How can a nanobody grip a largely helical surface where oily side chains lie among polar and charged ones? It has to cover the oily groups without crowding them, and give any polar group it buries a partner to replace water. The target here is a head-tail connector protein from Bacillota, possibly a single domain of it. All structures and binding outcomes below come from computation rather than measurement.

Target sequence: MIVSVEEMKKYLRVDFEDDDDLIEAFIGSAQRKIQDILRCDDMTEFENNNSVRVAIMFVVAFLYEHREEADHEELNLTLRAMLSNLRGVDF

Starting nanobody: QVQLVESGGGLVQAGGSLRLSCAASGSISSFDIMGWYRQAPGKQRELVAAILPYDLLWYADSVKGRFTLSRDNAKNTVYLQMNSLKPEDTAVYYCNVGAGGSYWGQGTQVTVSS

Folding the sequences together gives this model.
Amino acid sequence: MIVSVEEMKKYLRVDFEDDDDLIEAFIGSAQRKIQDILRCDDMTEFENNNSVRVAIMFVVAFLYEHREEADHEELNLTLRAMLSNLRGVDF
Amino acid sequence: QVQLVESGGGLVQAGGSLRLSCAASGSISSFDIMGWYRQAPGKQRELVAAILPYDLLWYADSVKGRFTLSRDNAKNTVYLQMNSLKPEDTAVYYCNVGAGGSYWGQGTQVTVSS
Repeated sequence: MIVSVEEMKKYLRVDFEDDDDLIEAFIGSAQRKIQDILRCDDMTEFENNNSVRVAIMFVVAFLYEHREEADHEELNLTLRAMLSNLRGVDF
Repeated sequence: QVQLVESGGGLVQAGGSLRLSCAASGSISSFDIMGWYRQAPGKQRELVAAILPYDLLWYADSVKGRFTLSRDNAKNTVYLQMNSLKPEDTAVYYCNVGAGGSYWGQGTQVTVSS
């Protein structure tokens, strides 16, 4: 797991345990979304990549705040800009 | 609606520093993505640095350690401190709110001579 639940709680300023299972599910969803953007089956090569790490945290924050449909386009554009150099020539 | 005005660009020798400012008119939410993009002649516009929700900072690898992004909420202004400038940093720099989709400034030219 590139980002832990405890680390996400620190970023989100959450100091209670009630949402731990939810945050864990959001981390999984964020990882899958980033895998789809990167077109990769395995995140192992990105375990120490700061842009991937920040991208996961960004997606989890977005999901935790229950953003509207319009914000998904903004989310995707930002992710693609942050991760563009990791995709190589495979766009 | 938000209007953005960039300033602080100019001509500087390699190794020098510049501080870009982006003054915003109107309300900017703490969940709006604010960033600096740059575009060199003949190249695509690229994201250089961003403030993400909960004040998470992101920098492109090409500028990490040299550029620092900050915000002054009292002045509704975002700053990009650019140190150790290189000729390849030469570009028009654009401030953006909304992750490349919503609001842009007119740009400020940064030229780094060798």

Residues are numbered sequentially along each chain, without an antibody numbering scheme. Every substitution is in the binder, and each candidate is built from and compared with the baseline, the best design so far. The first baseline is the starting nanobody, which the model cannot place on the target with confidence.

Q: What does Trp58Val, in CDR2, do to the starting nanobody?

A: It makes a poorer predicted binder. A large aromatic ring gives way to a small branched side chain, but neither design has a reliable pose, so no particular lost contact can be blamed.

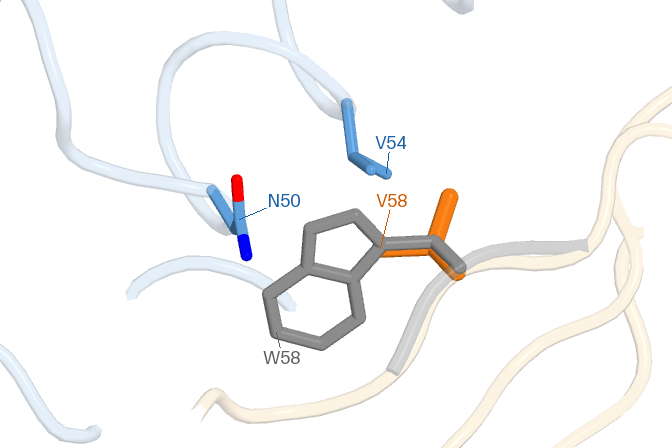
Trp58Val near target Asn50 and Val54, with the old binder laid onto the new pose, the old side chain gray, the new one orange and target residues blue. In every panel, a dashed line is a polar contact in that particular model; the text counts only contacts that most of the models share.

Q: How does Asp32Met fare in CDR1?

A: The candidate underperforms in silico. Methionine replaces a short, negatively charged side chain with a longer, oily one. The binding position stays uncertain, leaving the cause open.

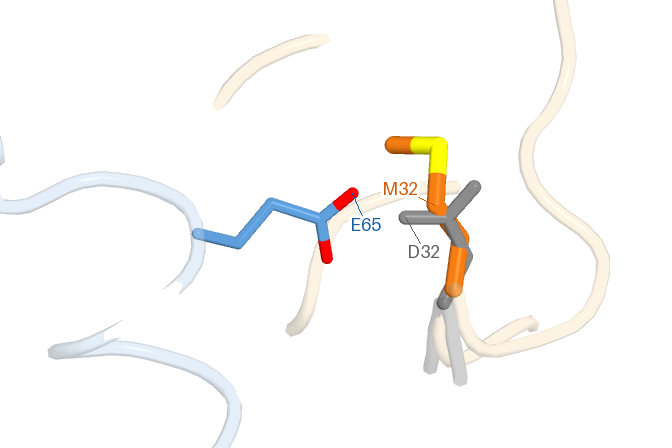
Asp32Met near target Glu65, with the old binder superimposed on the new pose.

Q: Does Leu52Val, in CDR2, make a difference?

A: Predicted binding is about the same. Valine keeps the hydrophobic character with one carbon fewer, and Leu52 is retained. With neither design placed reliably, the tie says little about what an interface would need here.

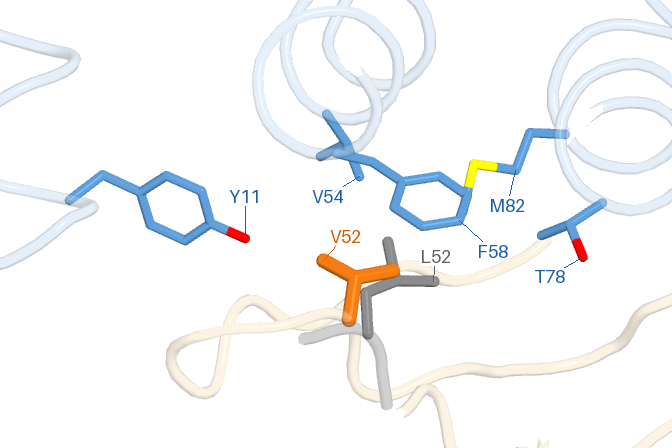
Leu52Val with target Tyr11, Val54, Phe58, Thr78 and Met82.

Q: What follows from Leu56His, also in CDR2?

A: The model finds this candidate less likely to bind. Histidine puts a polar ring where there was hydrocarbon, and no trustworthy pose emerges to show what it meets.

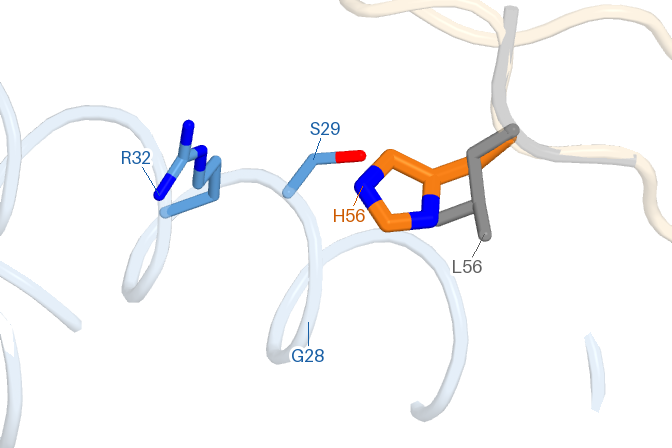
Leu56His near target Gly28, Ser29 and Arg32, with the old binder overlaid.

Q: And Leu56Val, at the same position?

A: This is also a poorer predicted binder than the baseline. Valine is hydrophobic like leucine, so length or shape may matter as well as polarity, though there is no dependable pose to confirm it.

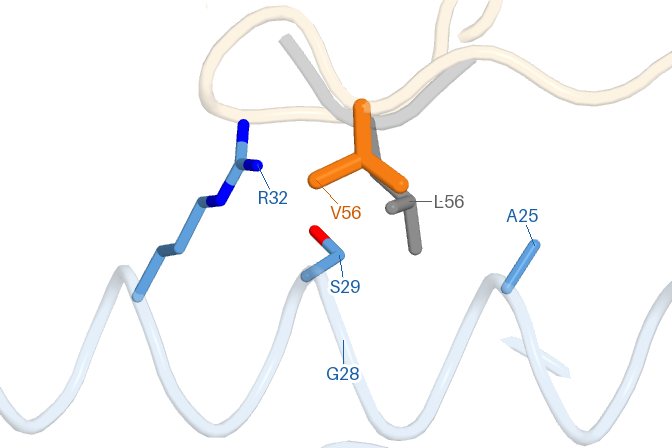
Leu56Val near target Ala25, Gly28, Ser29 and Arg32, with the old binder overlaid.

Q: What happens when Ile33Thr in CDR1 is paired with Tyr54Asn in CDR2?

A: Together they underperform in silico. Both substitutions bring in smaller, more polar side chains. The binder remains unplaced, and the effect cannot be divided between them.

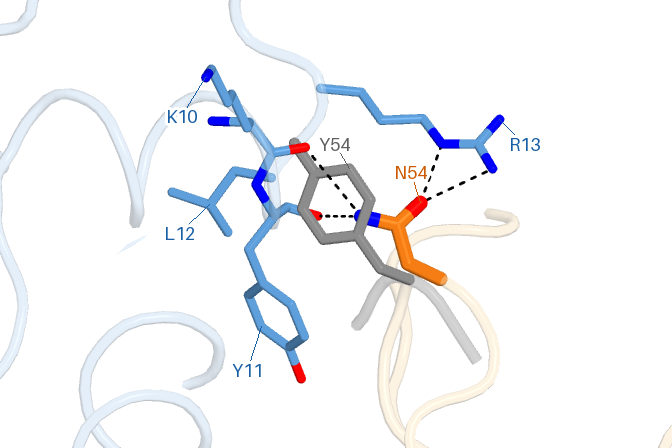
Tyr54Asn near target Lys10, Tyr11, Leu12 and Arg13, with the old binder overlaid.

Q: How does the model respond to Gly98Lys in CDR3?

A: It rates the candidate less likely to bind. Lysine adds bulk and positive charge and restricts the backbone more than glycine does. Without a credible pose, any of these could be responsible.

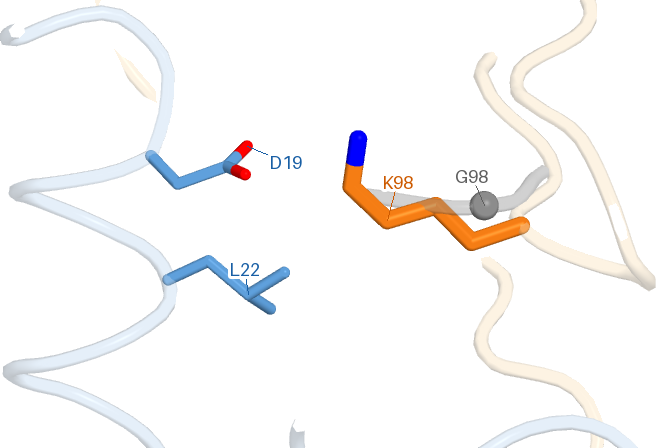
Gly98Lys near target Asp19 and Leu22, with the old binder overlaid.

Q: What does Tyr54Ile do in CDR2?

A: A poorer predicted binder results. Isoleucine has neither tyrosine's ring nor its hydrogen-bonding hydroxyl, but the placement is too uncertain to say which is missed.

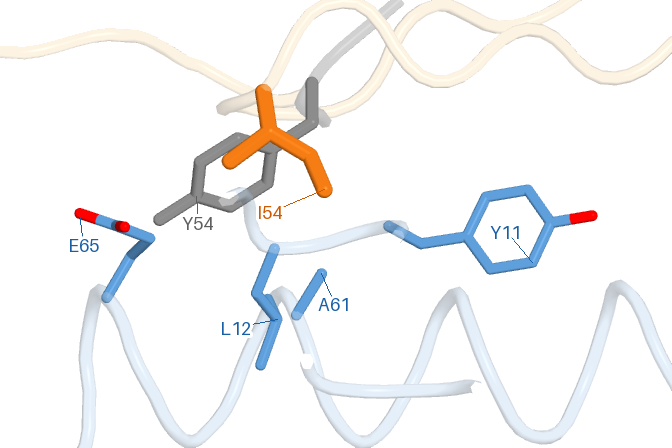
Tyr54Ile with target Tyr11, Leu12, Ala61 and Glu65.

Q: What about a charge in CDR2, through Leu56Lys?

A: The candidate underperforms in silico, again with no reliable pose. Leucine is thus preferred to a polar ring, a shorter hydrocarbon and a charged chain, and the starting nanobody is still the baseline.

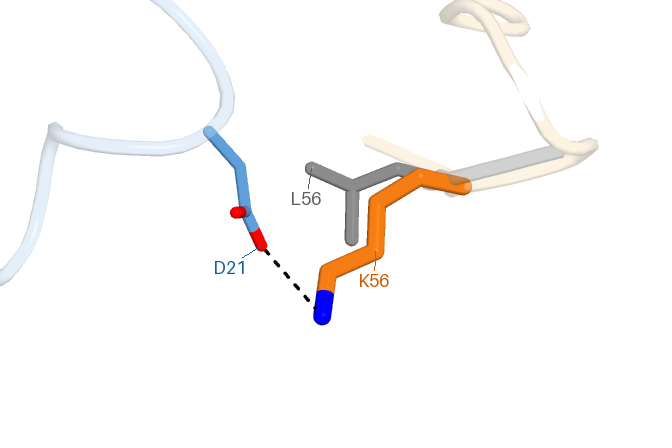
Leu56Lys near target Asp21, with the old binder overlaid.

Q: How do the CDR2 neighbours Pro53Leu and Tyr54His work together?

A: They give a better predicted binder, and both are carried forward. A confident pose now appears. Binder Leu53 lies against target Phe58, Ala61 and Phe62, and its backbone hydrogen-bonds to target Tyr11. Binder His54 rests against target Tyr11, Leu12 and Glu65, forming a hydrogen bond with the glutamate.

The chemistry is well matched, with leucine on an oily patch and histidine at its polar edge. Replacing proline also frees a backbone NH and may let the loop change shape. Since the substitutions arrive together, neither can claim the gain alone.

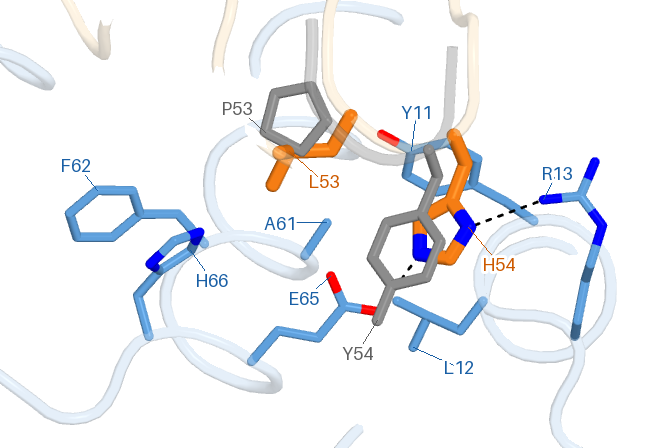
Pro53Leu and Tyr54His with target Tyr11, Leu12, Arg13, Ala61, Phe62, Glu65 and His66.

Q: What does Gly100Arg, in CDR3, do to this baseline?

A: It outperforms the baseline in silico, and Arg100 is kept. The glycine only grazes target Leu77 and Thr78, while the arginine just brushes target Glu74, and binder Ala99 loses its packing against that glutamate. Opposite charges may help, but these sparse contacts do not really explain the gain.

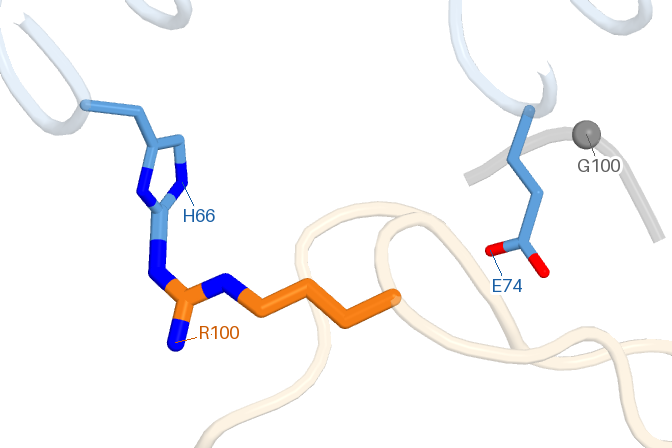
Gly100Arg near target His66 and Glu74, with the old binder overlaid.

Q: How does Trp58Phe, a swap of aromatic rings in CDR2, turn out?

A: By the model, it is less likely to bind. Binder Trp58 packs against target Ser51, Val54 and Met82 and hydrogen-bonds to the serine. Phenylalanine keeps the two hydrophobic partners but loses the serine entirely. Tryptophan's reach and ring NH probably both count, and valine, tried earlier, lacks them too.

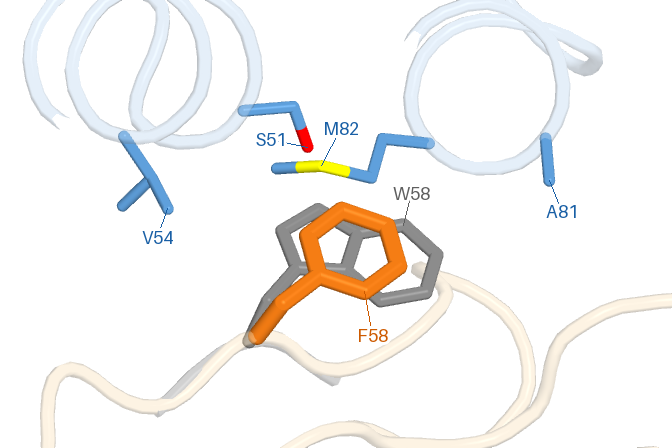
Trp58Phe with target Ser51, Val54, Ala81 and Met82.

Q: What is the effect of Gly98Asn in CDR3?

A: The candidate performs about level with the baseline in silico, and Gly98 stays. Asparagine packs against target Glu74, which glycine hardly reaches. An added contact need not improve a design, perhaps here because it brings no hydrogen bond with it.

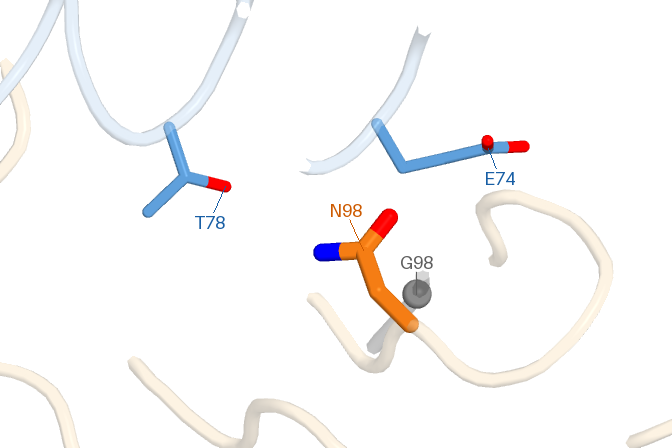
Gly98Asn with target Glu74 and Thr78.

Q: What comes of Leu52Trp in CDR2?

A: It is a far poorer predicted binder. Binder Leu52 nestles against target Phe58 and Met82, whereas with tryptophan the model no longer finds a reliable pose. The double ring is probably too bulky for that space, however oily the surroundings.

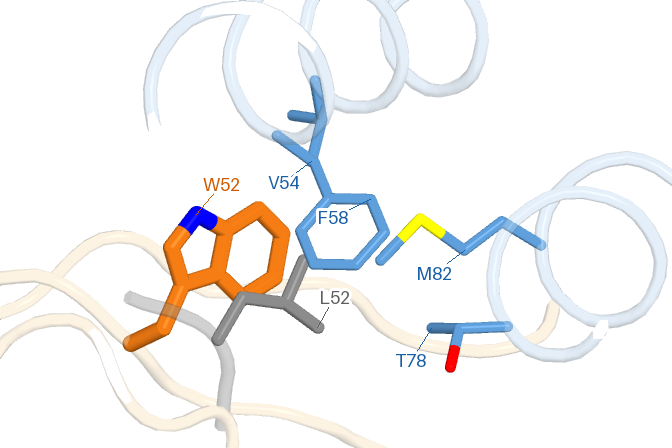
Leu52Trp with target Val54, Phe58, Thr78 and Met82.

Q: How does Ile33Met fare in CDR1?

A: The candidate outperforms the baseline in silico by a wide margin and takes its place. Isoleucine contacts target Phe58 and Thr78, while methionine keeps only the threonine. The gains lie in CDR3. Binder Ala99 now packs against target Phe58 and forms a backbone-to-backbone hydrogen bond with target Leu75, and binder Arg100 meets target Phe62.

A plausible reading is that flexible, unbranched methionine leaves room for CDR3 to settle onto the target. A substitution can matter most for what it allows nearby residues to do.

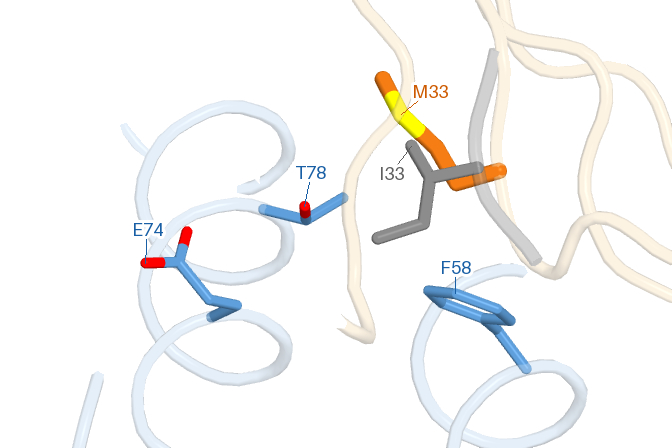
Ile33Met with target Phe58, Glu74 and Thr78.

Q: What does Arg100Phe do in CDR3?

A: The model judges it much less likely to bind. In the baseline, binder Arg100 lies along target Phe62 and His66 and hydrogen-bonds to the histidine. Phenylalanine touches both and adds target Phe58, but cannot make that bond.

Elsewhere, binder His54 gains target Arg13, while binder Asp32, Tyr37 and Leu52 lose their packing against target His66, Ala81 and Met82, respectively. The ring seems to win local contact at the cost of the wider fit.

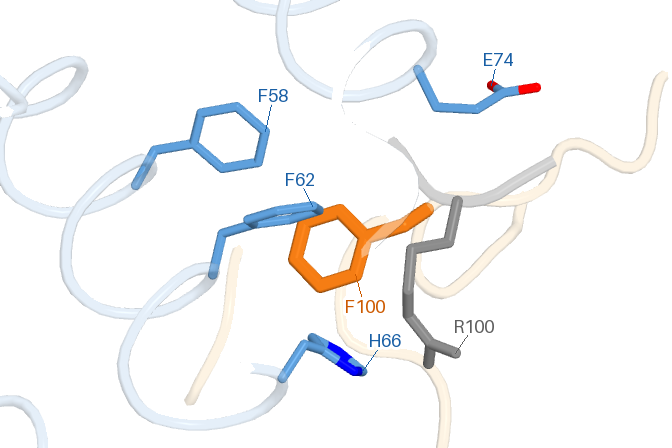
Arg100Phe with target Phe58, Phe62, His66 and Glu74.

Q: And Arg100Lys, which keeps the positive charge?

A: This candidate underperforms heavily in silico. Lysine leaves target Phe62 and His66 and only skims target Glu74. Binder Ala99 loses both its packing on target Phe58 and its bond to target Leu75, although binder Asp32 picks up that phenylalanine. Charge alone appears insufficient. Arginine's flat guanidinium group can both lie against rings and donate hydrogen bonds, a combination that neither replacement offers.

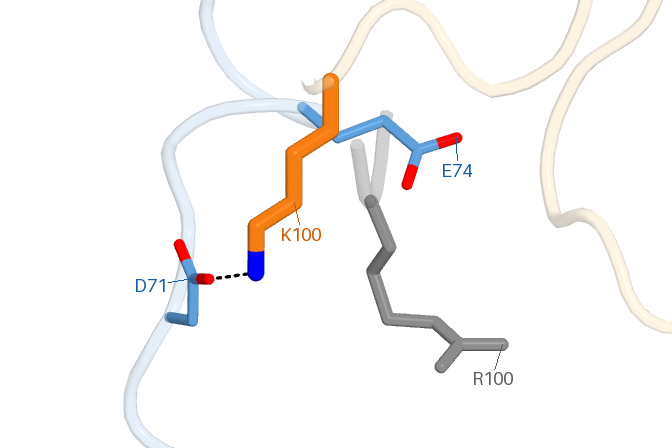
Arg100Lys near target Asp71 and Glu74, with the old binder overlaid.

Q: What does adding a hydroxyl to CDR3, through Ala99Ser, do?

A: The outcome is a much poorer predicted binder. Serine gives up alanine's contacts with target Phe58 and Leu75 and makes only glancing contact with target Glu74. Binder Arg100 gains a salt bridge to target Glu69 but leaves target Phe62, while binder Met33 and Leu47 lose target Thr78 and Met82, respectively. The hydroxyl probably suits this snug, oily spot badly, and the salt bridge does not compensate.

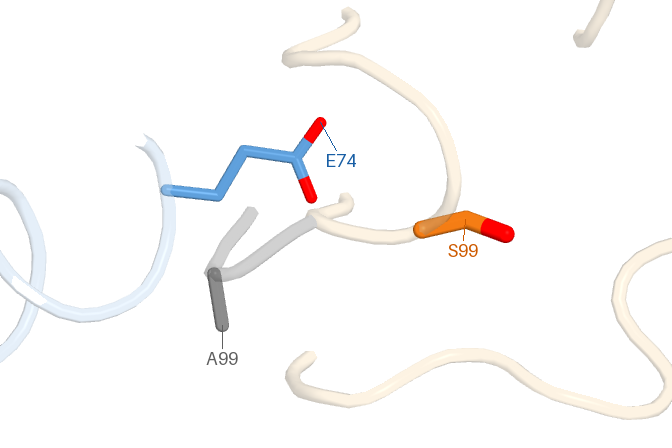
Ala99Ser near target Glu74, with the old binder overlaid.

Q: What happens when Leu52Val and Trp58Phe are combined in CDR2?

A: The pair is far less likely to bind, by the model. The baseline's Leu52 covers target Phe58 and Met82, and its Trp58 engages target Ser51, Val54 and Met82. With both shrunk, the pose becomes unreliable, perhaps because too little of this hydrophobic patch stays covered. Neither is tested alone on this baseline, and the earlier tie for Leu52Val comes from a design with no settled interface to lose.

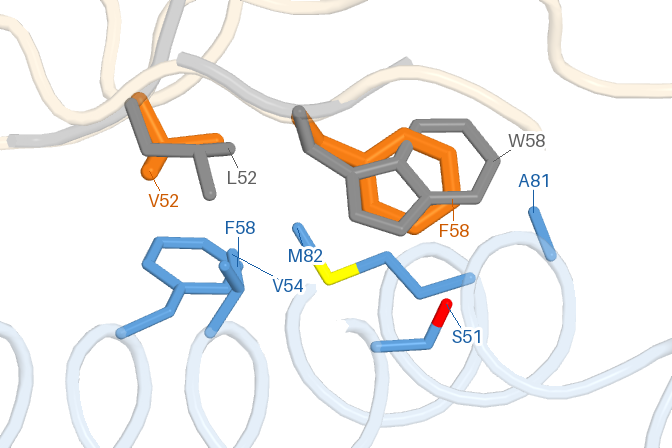
Leu52Val and Trp58Phe with target Ser51, Val54, Phe58, Ala81 and Met82.

The best design overall carries Ile33Met, Pro53Leu, Tyr54His and Gly100Arg. It is a far better predicted binder than the starting nanobody, with a confidently modelled interface.

Best design: QVQLVESGGGLVQAGGSLRLSCAASGSISSFDMMGWYRQAPGKQRELVAAILLHDLLWYADSVKGRFTLSRDNAKNTVYLQMNSLKPEDTAVYYCNVGARGSYWGQGTQVTVSS

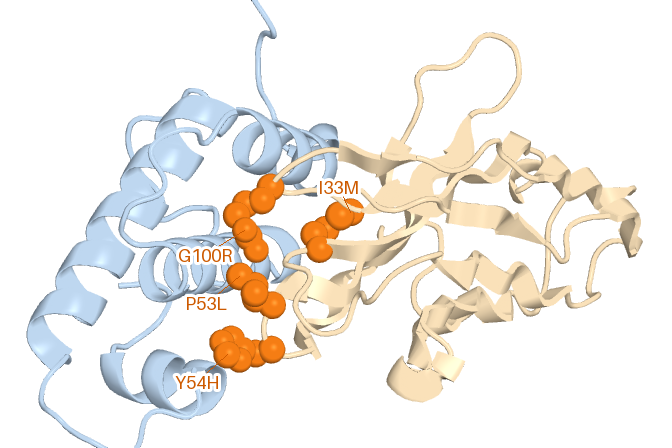
The whole final complex, with the target pale blue, the binder pale orange and side chains that differ from the start as orange spheres.

For this target, the predictions favor closely fitted hydrophobic side chains with hydrogen bonds around them. Binder Leu52, Leu53 and Ala99 converge on target Phe58, with the latter two also making backbone hydrogen bonds to target Tyr11 and Leu75, respectively. Binder Leu56 covers target Tyr11, Val54 and Met57. Framework Tyr37 and Leu47 of the binder meet target Ala81, and Leu47 also reaches target Met82. At binder position 33, beside target Thr78, flexible methionine is preferred to branched isoleucine.

At the polar edges, the model favors side chains that both pack and hydrogen-bond: binder Trp58 at target Ser51, binder His54 at target Glu65, and binder Asp32 and Arg100 at target His66. The predictions argue against a bulky ring at binder position 52, a smaller side chain at 58, a hydroxyl at 99, and any replacement at 100 that keeps only arginine's charge or only its ability to pack.